A binder for this site on trafficking protein particle complex subunit 2, from Rhodophyta, has to satisfy mixed chemistry. Nonpolar side chains lie among charged and polar ones across strands, loops and helices, so covering the former risks burying the latter without partners. The binder here is a nanobody of 123 residues.

Target sequence: MPTLAIVSPNDRPVFEATFPQAFAGKHVVVEQLVLHSSLDMVDEKMWDTRDMYLRVVDRYHDQSISAFVTPSNYRFLLLHDTGEEDGIKHFFTDLHDLFIKATLNPLYVESEPIRSTSFHDKVMLLARKYL

Starting design: QLQLVESGGGLVQPGGSLRLSCEASGFTFSDYAMGWYRQAPGKQRELVAFIDIYYNPAYADSVKGRFTISRDNAKNTVYLQMNSLRPEDTAIYYCAKSSRRYGTGGEGTFDYWGKGTPVTVSS

All structures and outcomes below are predictions from a structural model, plausible but untested by experiment. Numbering is sequential along each chain and follows no antibody scheme.

In the starting design, which is the first running best, binder Leu47, Phe50 and Ala60 gather around target Phe23. Binder Asp31 in CDR1 pairs with target Arg115, CDR2 reaches target Phe15, Gln21 and His120, and CDR3 meets target Glu16, Ala17 and Pro113.

## Variant 1: A58G+G103N

Binder Ala58 in CDR2 grazes target Gln21 and Phe23, and binder Gly103 in CDR3 just reaches target Glu16. The pair of edits is disfavored by the calculation, and no reliable pose emerges. Adding one glycine and removing another may change the shapes of both loops, but the effects cannot be separated.

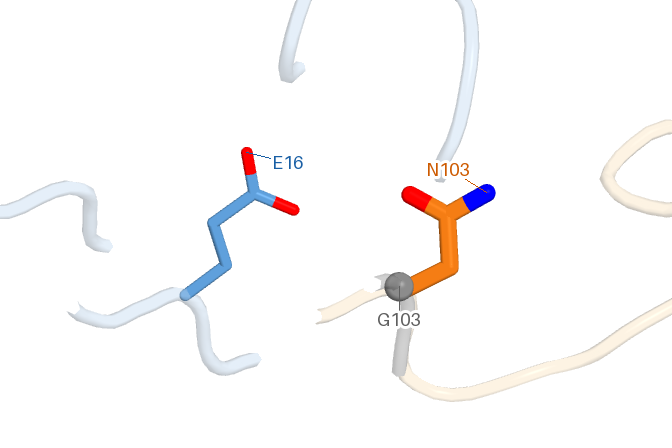
G103N near target Glu16, with the old residue in gray, the new one in orange and the target in blue. Throughout, dashed lines are the polar contacts of just the one model drawn; the text goes by what most predictions agree on, which may be fewer bonds.

## Variant 2: S30D

Binder Ser30 in CDR1 lies at the fringe of target Arg115. Aspartate is predicted to be tolerated, with essentially no change, and the starting design stays. Asp30 finds no steady partner, while binder Thr109 gains contact with target Val28. A negative charge that is merely near an arginine seems to add little.

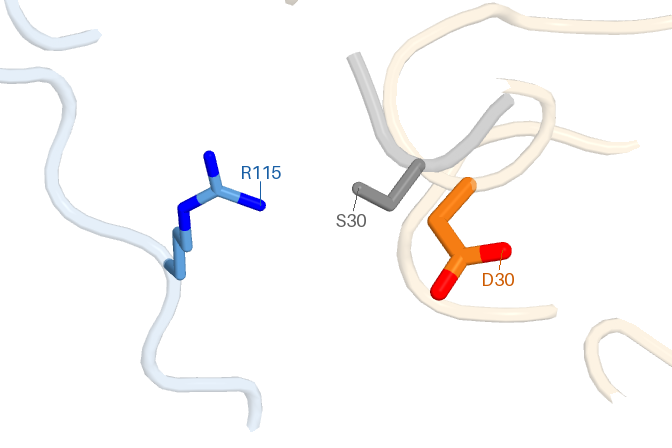
S30D beside target Arg115.

## Variant 3: Y54T+T104E

Binder Tyr54 in CDR2 lies against target Phe15, Arg115 and His120 and hydrogen-bonds to the backbone of target Ile114. Binder Thr104 in CDR3 rests on target Ala17. Predicted affinity decreases sharply, and the model cannot place the binder with confidence. Threonine probably cannot cover what the ring covered, and glutamate may be repelled by target Glu16. Either could account for the loss.

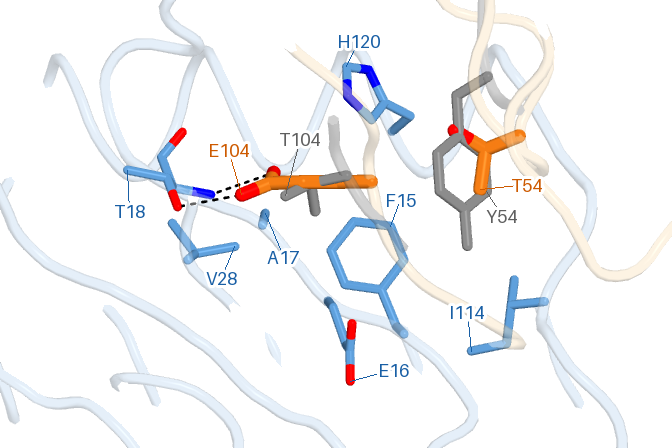
Y54T+T104E among target Phe15, Glu16, Ala17, Val28, Ile114 and His120.

## Variant 4: F50R+R100S

Binder Phe50 in CDR2 contacts target Gln21 and Phe23. In CDR3, binder Arg100 forms a salt bridge with target Glu16 and touches target Val29. These edits are predicted to impair binding and leave the pose uncertain. A charge beside target Phe23 and the loss of an ion pair are both plausible costs.

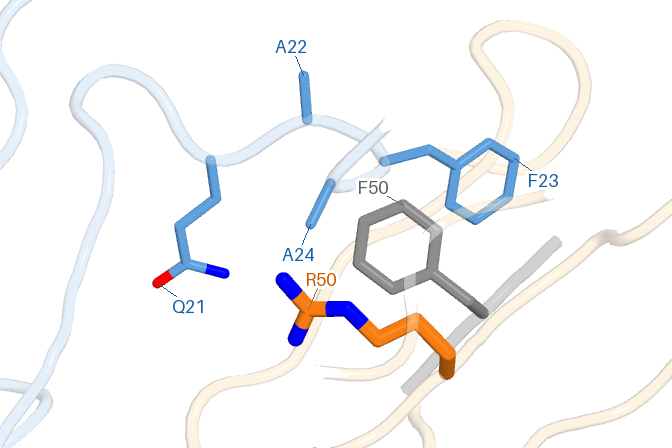
F50R beside target Gln21, Ala22, Phe23 and Ala24.

## Variant 5: F50Y+T104I

Binder Phe50, against target Gln21 and Phe23, gains a hydroxyl, while binder Thr104, on target Ala17, becomes larger and nonpolar. The modelled interaction gets stronger, making this the running best.

Tyr50 keeps the ring's contacts, adds target Ala22, and hydrogen-bonds to target Gln21 and the Ala22 backbone. Ile104 spreads over target Glu16, Ala17 and Val28. Both edits seem to extend an existing contact without sacrificing it, though neither can be credited alone.

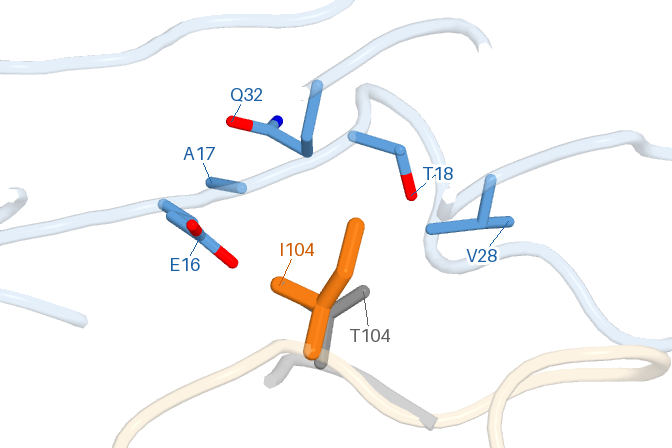
T104I among target Glu16, Ala17, Thr18, Val28 and Gln32.

## Variant 6: N56Y+R100Y

Binder Asn56 in CDR2 hydrogen-bonds through its backbone to target Gln21, and binder Arg100 pairs with target Glu16. Tyrosine at both positions is predicted to be highly damaging, with no dependable pose. The salt bridge is removed, as in variant 4, but again with a second edit, so excess bulk at position 56 is also a possible cause.

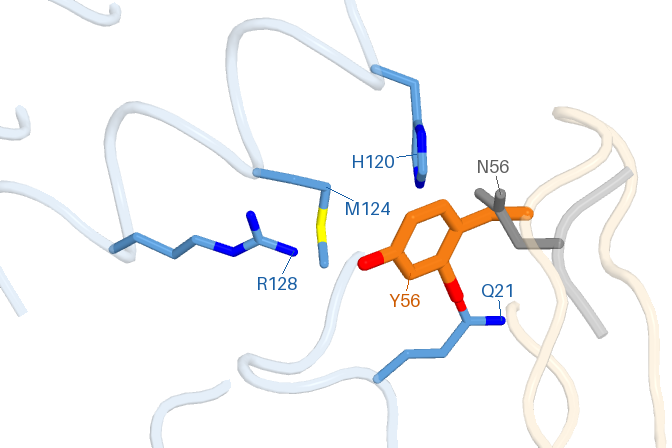
N56Y near target Gln21, His120, Met124 and Arg128.

## Variant 7: G106T

Binder Gly106 in CDR3 only brushes target Ala22 and Phe23. The calculation strongly disfavors threonine and settles on no clear complex. Such faint contacts do not explain the loss. The loop may need backbone angles that glycine readily adopts, or may lack room for a branched side chain.

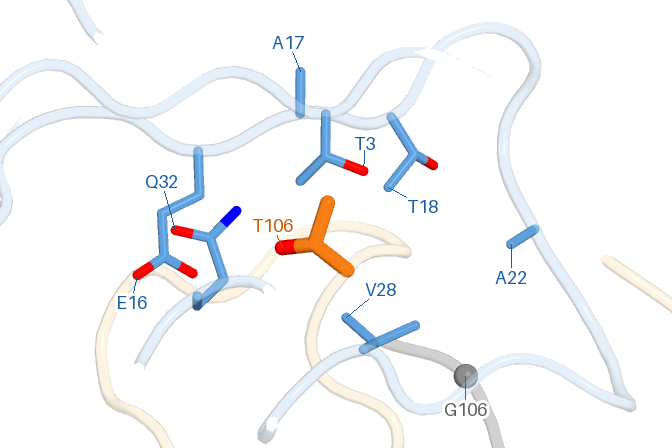
G106T laid onto the earlier pose, near target Glu16, Ala17, Ala22 and Val28.

## Variant 8: P57R

Binder Pro57 in CDR2 makes marginal contact with target Gln21. With arginine, predicted affinity increases, and P57R joins F50Y+T104I in the running best.

The Arg57 backbone hydrogen-bonds to target Gln21, and the pose shifts. Binder Ser30 gains a backbone hydrogen bond to target Arg115, and binder Ile53 settles on target Pro113. Binder Tyr50 gives up its hold on target Gln21 and its packing against Ala22, bonding instead to the backbone of target Ala24. Proline restricts the backbone and has no amide hydrogen, so its removal may matter more than the added charge.

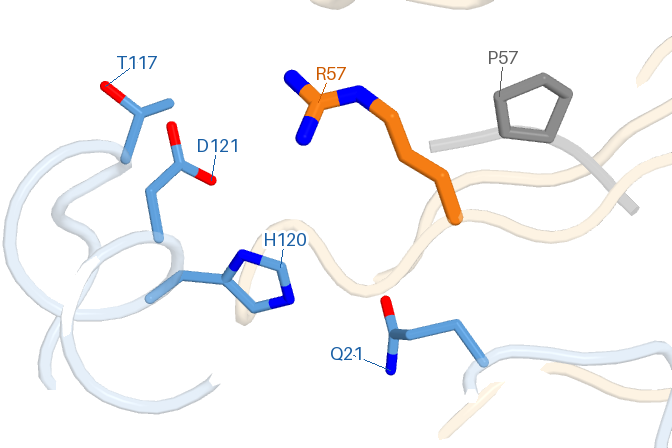
P57R near target Gln21, Thr117, His120 and Asp121.

## Variant 9: G106T

In the shifted pose, binder Gly106 lightly touches target Ala24. Threonine again makes the modelled interaction much weaker, and no trustworthy pose results. The same outcome in two settings suggests a requirement of the CDR3 loop itself.

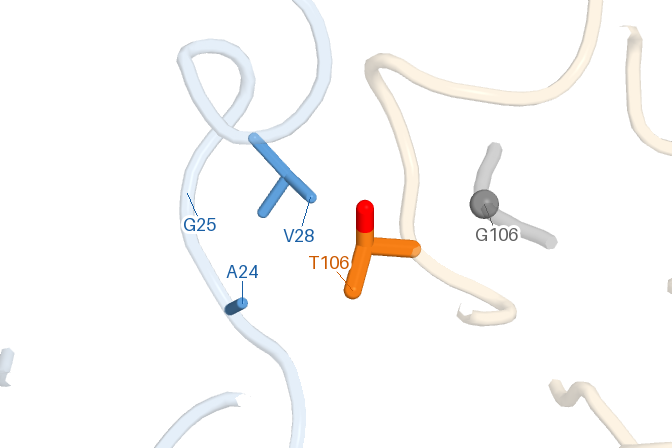
G106T beside target Ala24, Gly25 and Val28.

## Variant 10: Y55S

Binder Tyr55 in CDR2 stretches along target Arg115, Ser116, Thr117 and His120, and its backbone hydrogen-bonds to that histidine. Serine is predicted to impair binding severely, leaving the binder's placement unresolved. Serine could still make the backbone bond, so the loss probably reflects the broad surface of the missing ring.

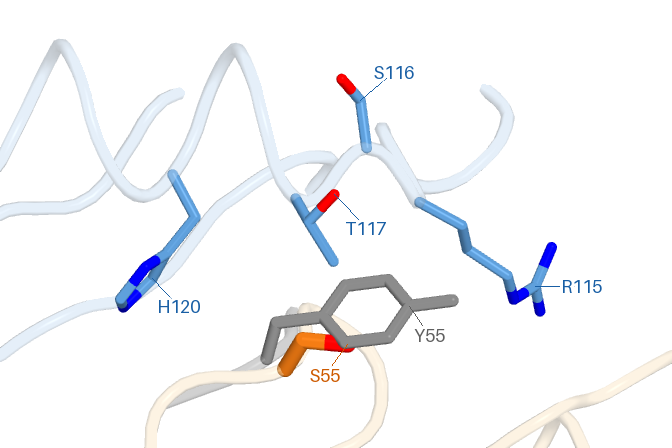
Y55S laid onto the earlier pose, with target Arg115, Ser116, Thr117 and His120.

## Variant 11: N56Q

Binder Asn56 now sits against target Ala17 and Gln21, with hydrogen bonds to target Gln21, His120 and the Glu16 backbone. When it is lengthened by a methylene, predicted affinity decreases greatly.

Gln56 touches target Gln21 and His120 without those hydrogen bonds. The pose moves: binder Tyr54 regains its starting contacts with target Ile114, Arg115 and His120, while binder Ser30, Tyr50 and Ile53 lose what they gained in variant 8. The amide group is unchanged, so its reach appears to be what counts.

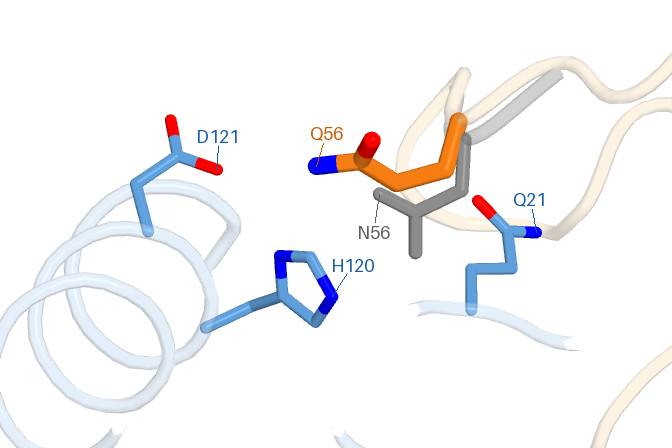
N56Q with the old binder laid onto the new pose, near target Gln21, His120 and Asp121.

## Variant 12: N56S+G106L

Binder Asn56 links target Glu16, Gln21 and His120, while binder Gly106 skims target Ala24. The combination is heavily disfavored by the calculation and yields no credible pose. Serine may be too short to span the polar partners, but replacing the glycine could be enough by itself.

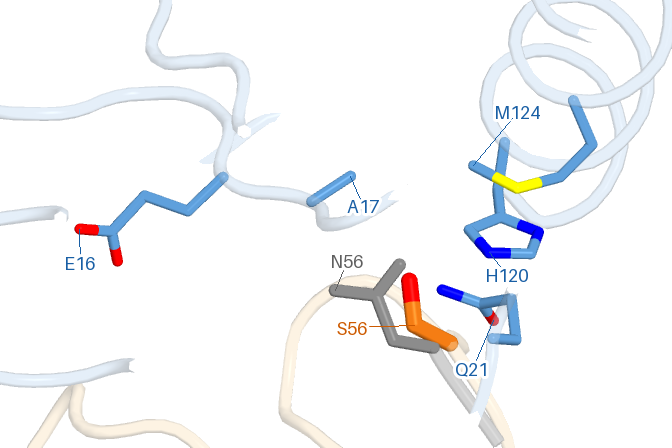
N56S laid onto the earlier pose, among target Glu16, Ala17, Gln21 and His120.

## Variant 13: I53Y

Binder Ile53 in CDR2 rests against target Pro113. Tyrosine is predicted to be very damaging, and the complex is no longer well defined. Aromatic rings often stack well on proline, but this one may be too long for a space where binder Tyr54 is the next residue.

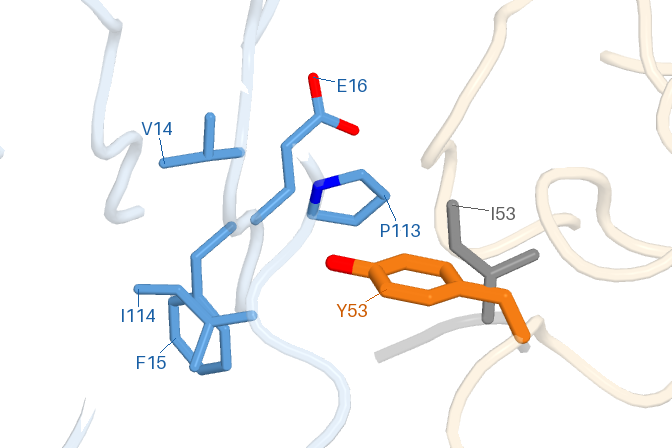
I53Y near target Val14, Phe15, Glu16, Pro113 and Ile114.

## Variant 14: G106R

A long, charged side chain replaces binder Gly106, at the edge of target Ala24. The modelled interaction gets far weaker. Arg106 only grazes target Val29, and binder Ile104 loses its contact with target Val28. This suggests that a side chain here disturbs the neighboring part of CDR3 while offering little in return.

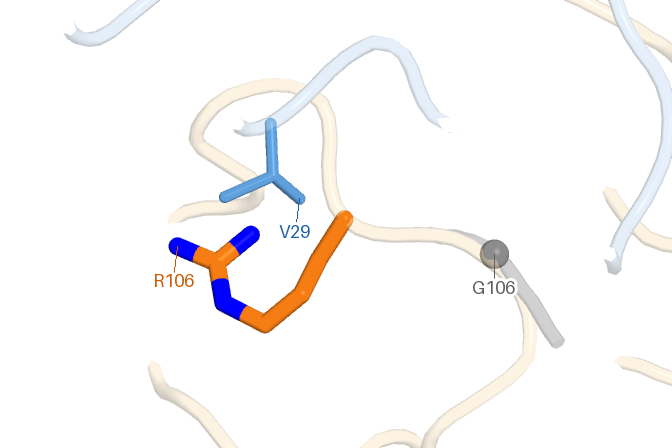
G106R with the old binder laid onto the new pose, near target Val29.

## Variant 15: D31W+Y50L

Binder Asp31 forms a salt bridge with target Arg115. Binder Tyr50 lies on target Phe23 and bonds to the backbone of target Ala24. Predicted affinity decreases steeply, with no reliable pose to inspect. Both replacements offer nonpolar surface, but tryptophan lacks the charge and leucine the hydroxyl, so either lost polar link may contribute.

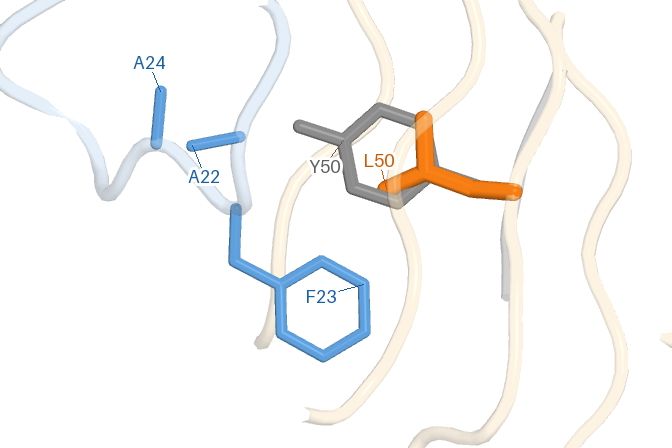
Y50L laid onto the earlier pose, beside target Ala22, Phe23 and Ala24.

## Variant 16: D31F+G106A

Binder Asp31, the partner of target Arg115, becomes aromatic, and binder Gly106, close to target Ala24, gains a methyl group. Together they are predicted to impair binding greatly, and the pose is uncertain. This fits a need for glycine, but the missing salt bridge prevents any verdict on alanine alone.

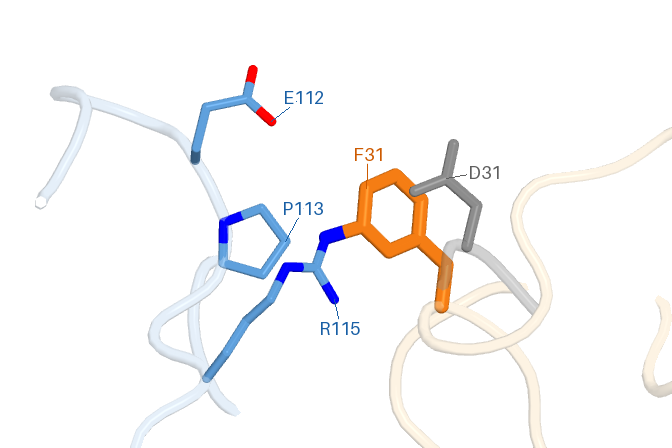
D31F near target Glu112, Pro113 and Arg115.

## Variant 17: D31E

This edit keeps the charge with which binder Asp31 pairs to target Arg115 and lengthens the side chain. It is disfavored by the calculation. Glu31 makes only glancing contact with the arginine, and the salt bridge is gone. The pairing apparently depends on where the carboxylate sits as well as on its charge.

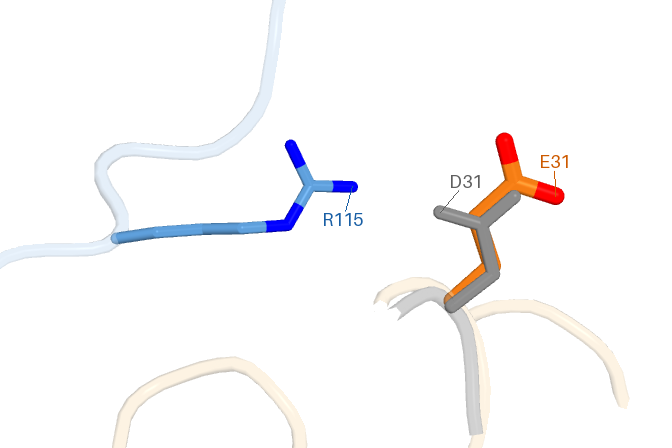
D31E beside target Arg115.

## Variant 18: G105P

Binder Gly105 in CDR3 has no steady contact with the target. Proline is predicted to improve binding and is carried forward. Pro105 just brushes target Ala24, too little to explain the gain. Its ring may instead hold the loop near its bound shape, between binder Ile104 and Gly106.

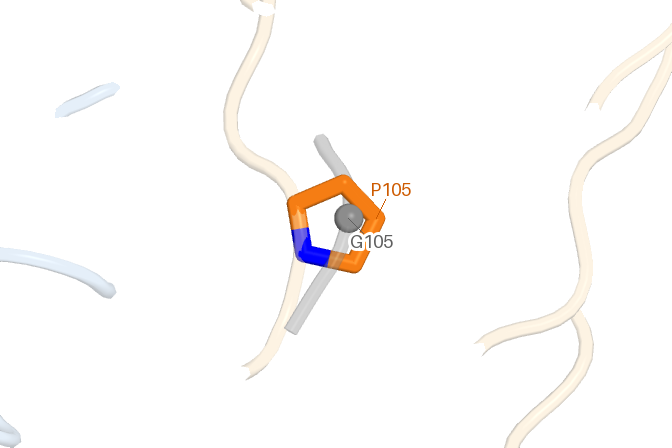
G105P, with no target residue close enough to be drawn.

## The final design

The overall best is variant 18, which carries F50Y+P57R+T104I+G105P. The calculation favors it strongly over the starting design, and its predicted interface is moderately confident.

Final sequence: QLQLVESGGGLVQPGGSLRLSCEASGFTFSDYAMGWYRQAPGKQRELVAYIDIYYNRAYADSVKGRFTISRDNAKNTVYLQMNSLRPEDTAIYYCAKSSRRYGIPGEGTFDYWGKGTPVTVSS

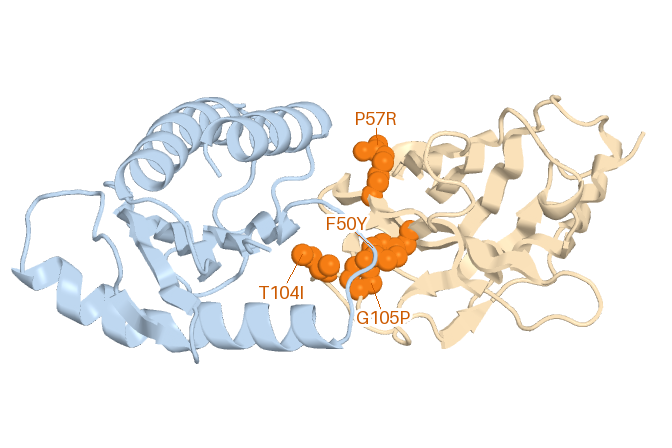
The final complex, with the target in pale blue, the binder in pale orange and the side chains changed from the start as orange spheres.

## What this target wants from a binder

The predictions favor an interface centered on CDR2. Binder Tyr55 covers the target from Arg115 to Thr117 and at His120, binder Asn56 bonds to target Glu16, Gln21 and His120, and binder Ile53 fits against target Pro113. Single edits support a broad ring at 55, a short amide at 56 and a compact nonpolar side chain at 53. Arginine is favored over proline at binder position 57, possibly for its backbone. Binder Tyr54 covers target Val14 to Glu16 and Pro113, though it is never edited alone.

Around this center, the model prefers aspartate at binder position 31 to meet target Arg115. Binder Leu47, Tyr50, Ala58 and Ala60 give target Phe23 largely nonpolar surroundings, and binder Ile104 lies on target Glu16 and Val28. Tyr50 and Ile104 are favored as a pair. In CDR3, the predictions favor proline at 105 but glycine at 106, although neither has much contact with the target.

The calculations argue against adding a side chain at binder position 106, enlarging 53 to a ring, shrinking 55, or lengthening the polar side chains at 31 and 56, even when their chemistry is preserved.